# Nanobody mutations against a Bacillus cereus group restriction endonuclease

The target is a restriction endonuclease from the Bacillus cereus group.

Target sequence: MDRYQFEEFVAQLFQNMGYKTEVTSSSGDYGIDVIARRKGLNIGIQAKRYSDKVPNKAVQEVIAGIAFYNLGRGLVITNNYYTKQAQNQAKSTNVLLWDRDILQQKLREVYGDMKNLDKRE

Starting nanobody, numbered sequentially along the chain: QVQLVESGGGLVQAGGSLRLSCAASGYSVSDAYIGWFRQAPGKEREGVAAMIDLVDFRLYADSVKGRFTISRDKGKNTVYLQMDSLKPEDTATYYCAARKLSAPPGVTAQWGQGTQVTVSS

The two are predicted to dock like this:
């Protein structure tokens, strides 16, 4: 049975951007789904695939998670949008927000030439 | 074990339409980065269209934008390429290619056998 989670997709996206990635355990993960590491950059990522806007709780969870994992930056990624409260809360923190529009732009940067699909050995 | 089977190719007059199908087995098209490539005799293979359905991501080559549409039927585990306003320059063998979104970098895509499209003036 093939099953794909948005968390694994996000990990793959960051691998294609040059990060080493780790998907955290789903239980007791302290608000971080993916840890992305590159020299000088360690990012705690929460991946939210919601039918509704992402609330400020997601920002709060990432703040706690980056402290727990001793990470310098936080990031929430969604294929949707954020509530105003989430946007306002993120402004005062070291947590970035990628909404649907930003995610689509990143996908074009990584996959836009189709090389990842046309790869040869 | 993934297998991809293309169908729907044929001979068509310029200005006409065809719909190509790529039936997948072995995993869900919802969990894949999947696309269409084409190769004319004496030319390099080129990407035509691709999708990541999980995040509503679609790509098109500039030469086919506005004329070709990639889509899928989740119930049939099939990806389509709707080709409208066909031109003689679209004459090629069309291939379907896919890889799992969870596949590590460096894993090659699975390819179909190809289906011929010939557009006469």
């Amino acid at each position: 049975m093939d099953r794909y989670q948005f968390e694994e997709f996000v990990a793959q996206l960051f691998q294609n951007m040059g990060y080493k990635t780790e998907v955290t355990s789903s239980s007791g993960d302290y608000g971080i789904d993916v840890i992305a590491r590159r020299k000088g950059l360690n990012i705690g990522i929460q991946a939210k695939r919601y039918s509704d806007k992402v609330p400020n709780k997601a920002v709060q969870e990432v703040i706690a998670g980056i402290a727990f994992y001793n990470l310098g930056r936080g990031l929430v990624i969604t294929n949707n949008y954020y509530t105003k409260q989430a946007q306002n809360q993120a402004k005062s923190t070291n947590v970035l927000l990628w909404d649907r529009d930003i995610l689509q732009q990143k996908l074009r940067e990584v996959y836009g030439d189709m090389k990842n699909l046309d790869k040869r050995e | 074990q993934v297998q991809l089977v293309e169908s729907g190719g044929g001979l068509v007059q310029a200005g006409g339409s065809l719909r190509l199908s790529c039936a997948a087995s072995g995993y869900s098209v919802s969990d894949a980065y999947i696309g269409w490539f084409r190769q004319a005799p004496g030319k390099e293979r080129e990407g035509v269209a691709a999708m990541i359905d999980l995040v509503d991501f679609r790509l098109y080559a500039d030469s086919v934008k506005g004329r070709f549409t990639i889509s899928r039927d989740k119930g049939k585990n099939t990806v389509y390429l709707q080709m409208d306003s066909l031109k003689p320059e679209d004459t090629a063998t069309y291939y379907c290619a896919a890889r799992k979104l969870s596949a590590p970098p460096g894993v090659t895509a699975q390819w179909g056998q190809g289906t011929q499209v010939t557009v006469s003036s």

All structures and outcomes here are computed, not measured.

## Y33M, R58T and L59V

Under Y33M, R58T and L59V, predicted affinity goes up relative to the starting design. In CDR1, M33 keeps the tyrosine's packing against target Y111 and L117, but loses target N116 and a hydrogen bond to the Y111 backbone. In CDR2, V59 still meets target G112 and M114, while neither residue at 58 makes a lasting contact. Binder L54 gains target M1, and binder D56 gains a hydrogen bond to target N79. No single mutation can be credited, and this mutant becomes the incumbent.

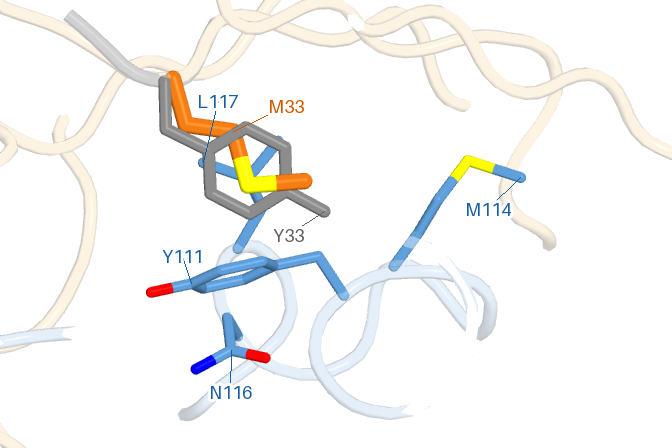
Y33M beside target Y111, N116 and L117, with the old side chain gray, the new one orange and target residues blue. Throughout, dashed lines are the polar contacts of just the one model drawn; some don't hold up in repeat predictions, and the text doesn't count them.

## V55Q, R99L and L101I

With V55Q, R99L and L101I, the binder is predicted to underperform the incumbent by a wide margin. In the incumbent, V55 of CDR2 rests against target F6, F9 and L107. In CDR3, L101 also meets target F9, and R99 grazes target N116 and L117. The mutant cannot be placed reliably, so its contacts are unknown, but polar glutamine plausibly suits the valine's hydrophobic surroundings poorly.

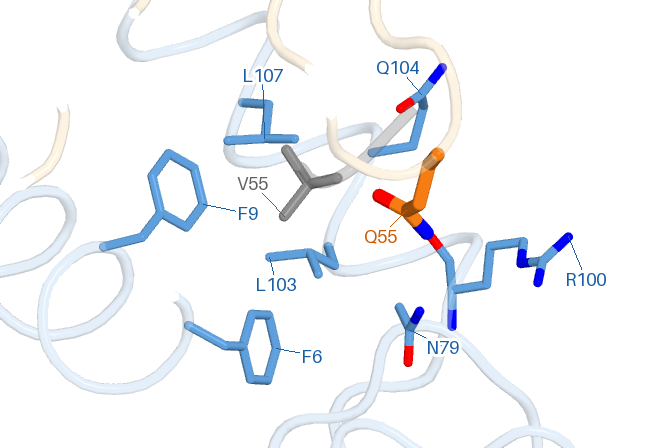
V55Q with target F6, F9, Q104 and L107.

## D56E, A98Q and T108K

The D56E, A98Q and T108K mutant, set against the incumbent, is predicted to be a roughly equivalent binder. E56 preserves the salt bridge to target R100 without the hydrogen bond to N79, suggesting that either acid serves. In CDR3, Q98 only brushes target L117, as alanine does, and K108 keeps target E121 while losing K119 and R120. The incumbent stands.

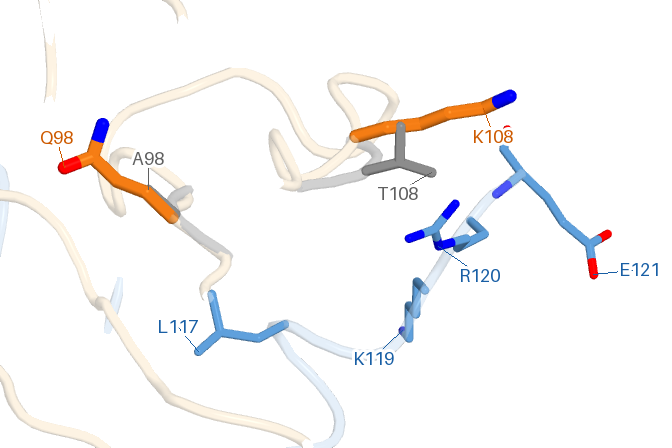
T108K and A98Q with target L117, K119, R120 and E121.

## A50V, A97F and A103S

Together, A50V, A97F and A103S seem to hurt predicted binding badly. V50 in CDR2 adds target L117 to its M114 contact, and F97 in CDR3 presses on the same leucine, which alanine only skims. Binder position 103 stays marginal to target Q12. Binder F37 and A109 both lose target L117, so the larger side chains may displace existing packing. The mutations are dropped.

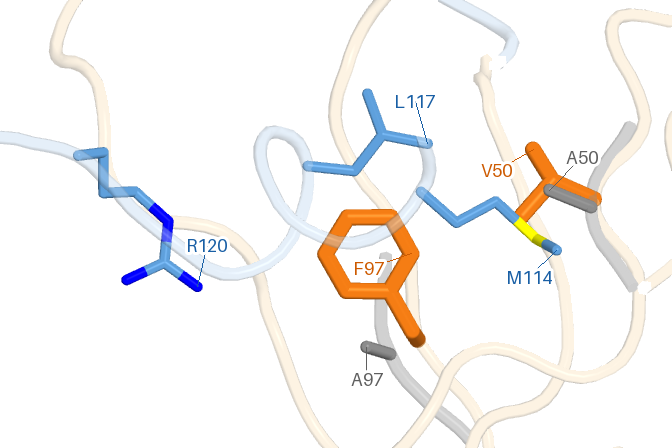
A50V and A97F with target M114, L117 and R120.

## V55D

If the incumbent is mutated by V55D, it is expected to bind far less strongly. Binder position 55 loses target F6, F9 and L107, along with its backbone hydrogen bond to Q104. The aspartate instead pairs with target R100, while binder D56 loses its own bonds to target R100 and N79. The likely cost is that hydrophobic packing is given up for a salt bridge that merely replaces another. V55 stays.

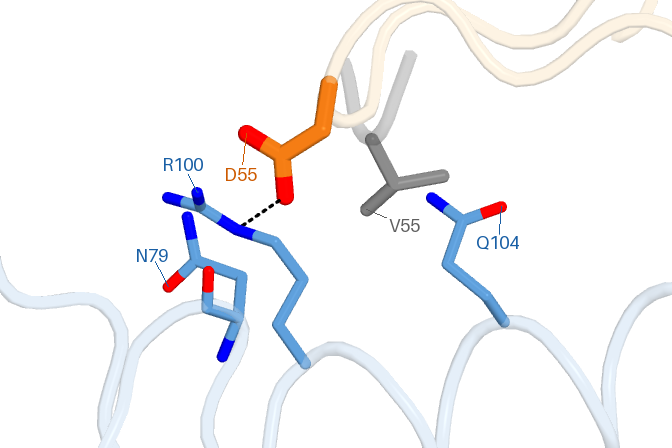
V55D with target N79, R100 and Q104, the old binder superimposed on the new pose.

## F57I

Where F57I is made, predicted affinity falls steeply. In CDR2, F57 lies against target L107, R108 and Y111; isoleucine keeps the first two and trades Y111 for Q104. Binder V55 loses target L107, and hydrogen bonds from binder D31 to target Q5 and binder D56 to target N79 disappear. The flat ring may seat the loop in a way that a branched side chain cannot, and F57 is retained.

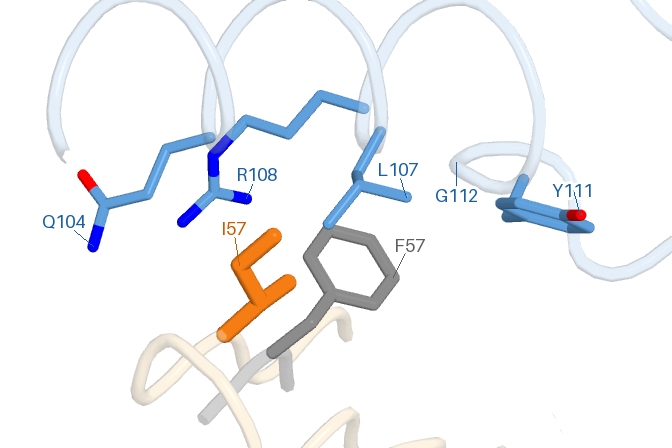
F57I with target Q104, L107, R108 and Y111.

## P104R

Under P104R, modelled affinity goes up. The CDR3 proline has no persistent target contact, and arginine only just reaches target E8. Elsewhere, binder D31 and A97 gain packing with target Q5 and L117, respectively, and binder R99 bonds to the backbone of target N116, while some other contacts lapse. Charge attraction or a freer loop could contribute, but the direct contact is too faint to explain the gain. This mutant becomes the incumbent.

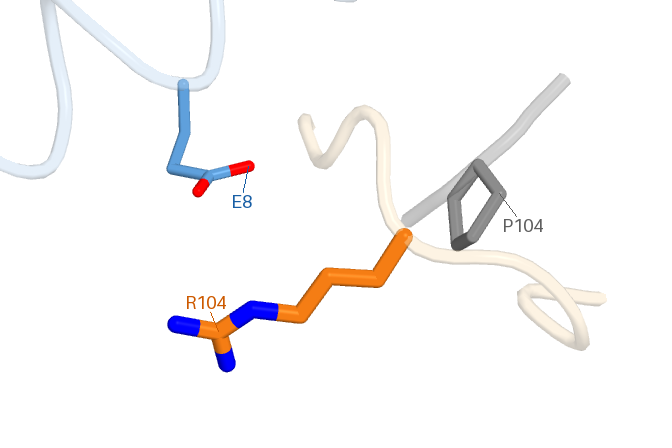
P104R with target E8, the old binder superimposed on the new pose.

## A97N, A98D and S102R

With A97N, A98D and S102R in CDR3, the binder is predicted to underperform the incumbent severely. N97 and D98 both lose touch with target L117, a poor partner for polar groups. R102 exchanges a backbone hydrogen bond to target Q12 for packing there and a salt bridge to target E8. Framework R45 loses its salt bridge to target D118. The new charge pair apparently fails to offset these losses, and the incumbent remains.

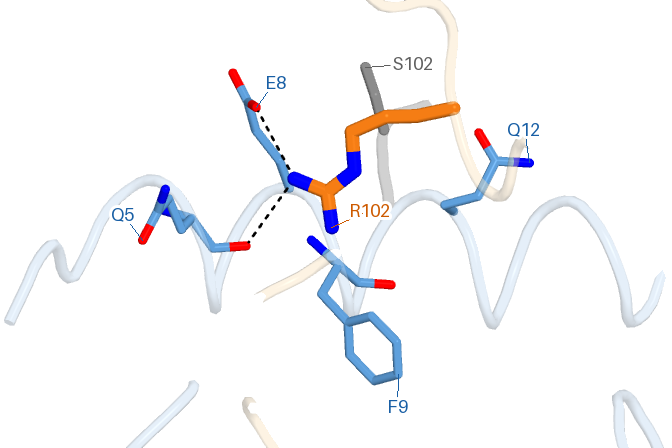
S102R with target Q5, E8, F9 and Q12.

## L54K, A98V and L101E

The L54K, A98V and L101E mutant is a far weaker predicted binder than the incumbent. Binder L54 nestles among target Q5, F6, F9 and R49, with a backbone hydrogen bond to R49, whereas lysine reaches only target M1. E101 loses target F9, and V98 loses a faint contact with target L117. Charged groups probably cannot replace the leucines on this aromatic patch, though their effects are not separated. None is kept.

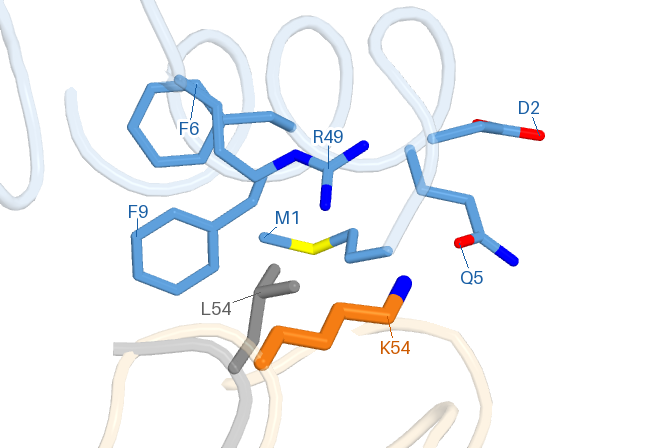
L54K with target M1, F6, F9 and R49.

## D31N, V59L and L101F

In combination, D31N, V59L and L101F seem to help predicted binding. N31 in CDR1 adds a hydrogen bond to target Q5. The restored L59 reaches target Y111 as well as G112 and M114, and F101 covers target E8 as well as F9. Binder R99 gains target Q12 and another hydrogen bond to N116, although binder V55 and F57 lose target L107 and Y111, respectively. Fuller packing at 59 and 101 may contribute, and all three mutations enter the incumbent.

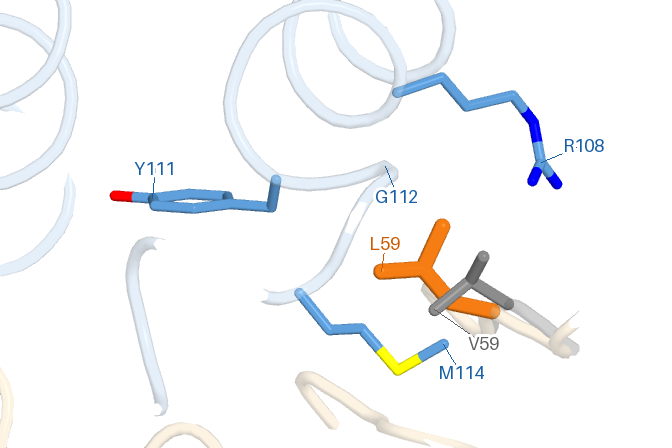
V59L with target Y111, G112 and M114.

## N31D

If the incumbent is mutated by N31D, it is expected to bind about as strongly. Aspartate keeps the hydrogen bond to target Q5 and loses only the packing there. This reversal suggests that the preceding gain comes mainly from V59L, L101F or both. N31 stays.

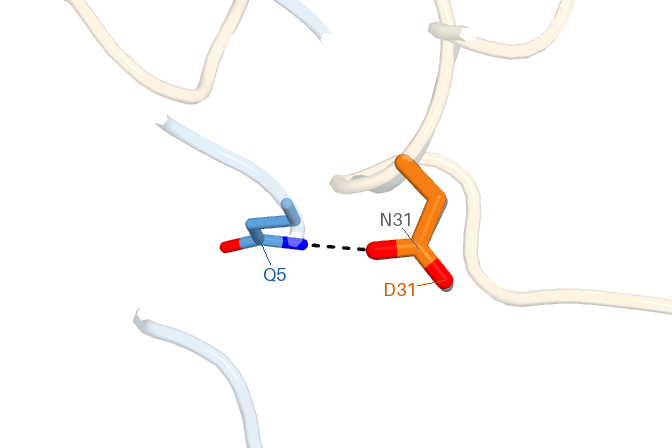
N31D with target Q5.

## L54V, L59Y and A103Y

Where L54V, L59Y and A103Y are made, computed affinity drops sharply. V54 trades target Q5 for M1, while Y59 loses target Y111 and bonds to the G112 backbone. Y103 keeps its backbone hydrogen bonds to target E8 and Q15 and adds packing against E8, A11 and V23. However, binder R99 and K100 lose their contacts with target Q12, and R99 loses a hydrogen bond to target N116, hinting that CDR3 shifts. The incumbent is unchanged.

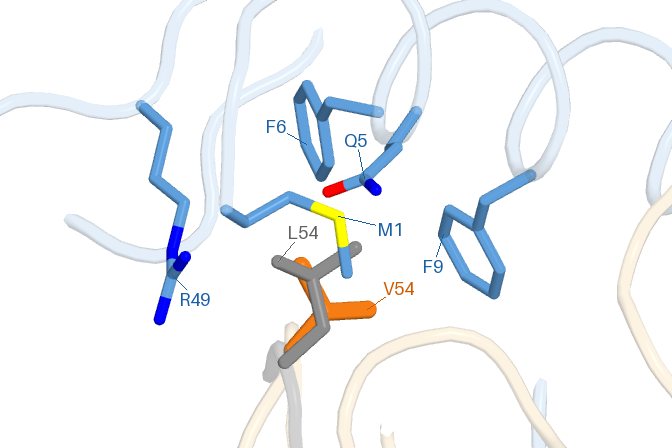
L54V with target M1, Q5, F6, F9 and R49.

## G35D, V55I and L59T

Under G35D, V55I and L59T, predicted affinity goes down greatly. D35, like the CDR1 glycine, scarcely meets target L117. I55 keeps target F6 and F9 and adds N79 and L107, while T59 loses target Y111 and M114. Thinner packing at 59 or an acid beside a leucine could be responsible, though I55 cannot be cleared. All three are discarded.

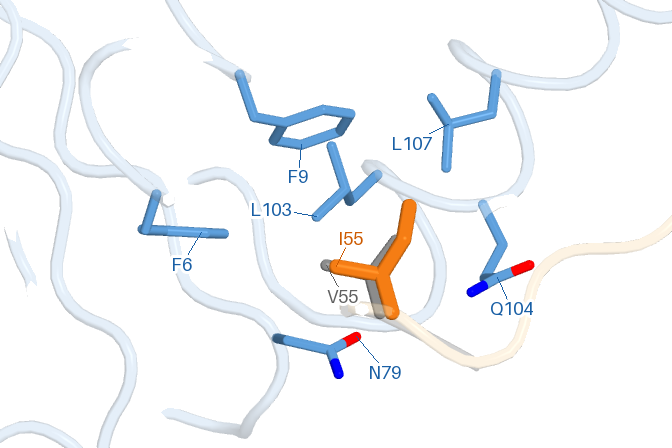
V55I with target F6, F9, N79 and L107.

## R99W

With R99W, the binder is predicted to underperform the incumbent. Arginine lies against target Q12 and hydrogen-bonds to N116, including its backbone, whereas tryptophan only rests on target L117. Binder F37 and A50 also lose target M114. The ring apparently does not make up for the lost bonds and packing, so R99 remains.

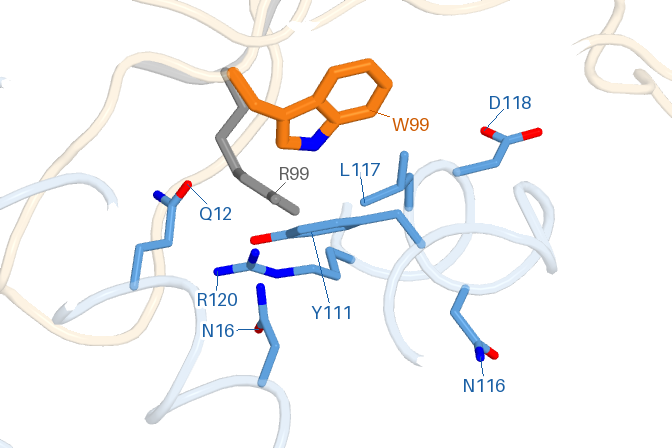
R99W with target Q12, N116 and L117.

## M33V, G35L and P105L

The M33V, G35L and P105L mutant, set against the incumbent, is a weaker predicted binder. The shorter V33 keeps target Y111 but loses L117. L35 and, in CDR3, L105 turn glancing contacts with target L117 and Q15 into packing. Binder N31 loses its hydrogen bond to target Q5, and binder A50 loses target M114. Redistributing bulk around target L117 may disturb the fit, and the mutations are not kept.

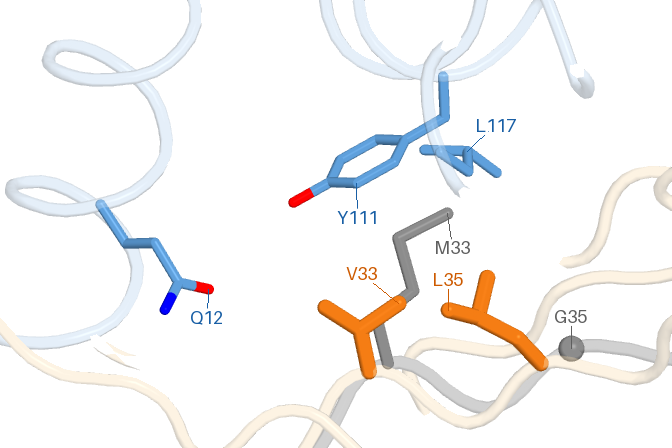
M33V and G35L with target Q12, Y111 and L117.

## The resulting design

The best design carries D31N, Y33M, R58T, L101F and P104R. Its interface is modelled with confidence, and it is predicted to bind far better than the starting nanobody.

Final sequence: QVQLVESGGGLVQAGGSLRLSCAASGYSVSNAMIGWFRQAPGKEREGVAAMIDLVDFTLYADSVKGRFTISRDKGKNTVYLQMDSLKPEDTATYYCAARKFSARPGVTAQWGQGTQVTVSS

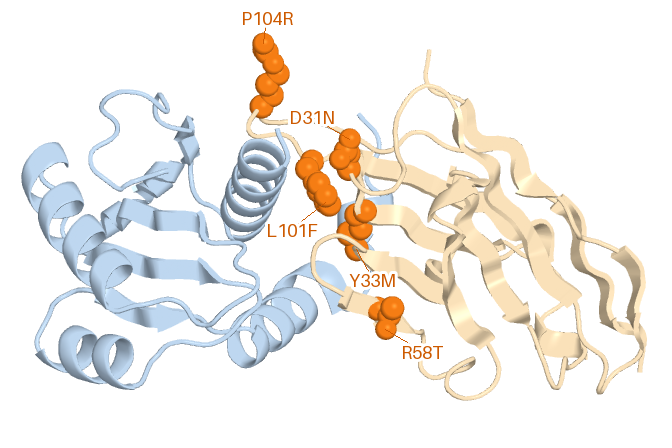
The final complex, with the target pale blue, the binder pale orange and side chains that differ from the start as orange spheres.

## What this target wants from a binder

The predictions favor hydrophobic side chains over target F6 and F9, supplied by binder I52, L54, V55 and F101, and an aromatic ring at binder 57 against target L107 and R108. Single mutations give the clearest support for V55, F57, R104 in place of proline, and a hydrogen-bonding R99 facing target N116.

The favored design also covers target Y111, M114 and L117 with binder M33, F37 and L59. Binder R45 pairs with target D118, and an acid at binder 56 with target R100. Binder 31 accepts asparagine or aspartate.

The predictions disfavor an acid at binder 55. Less certainly, because the mutations come in groups, they disfavor charges at 54 and 101, polar residues at 59, and larger residues at 35, 50 and 97. New contacts often fail to pay when established ones are lost.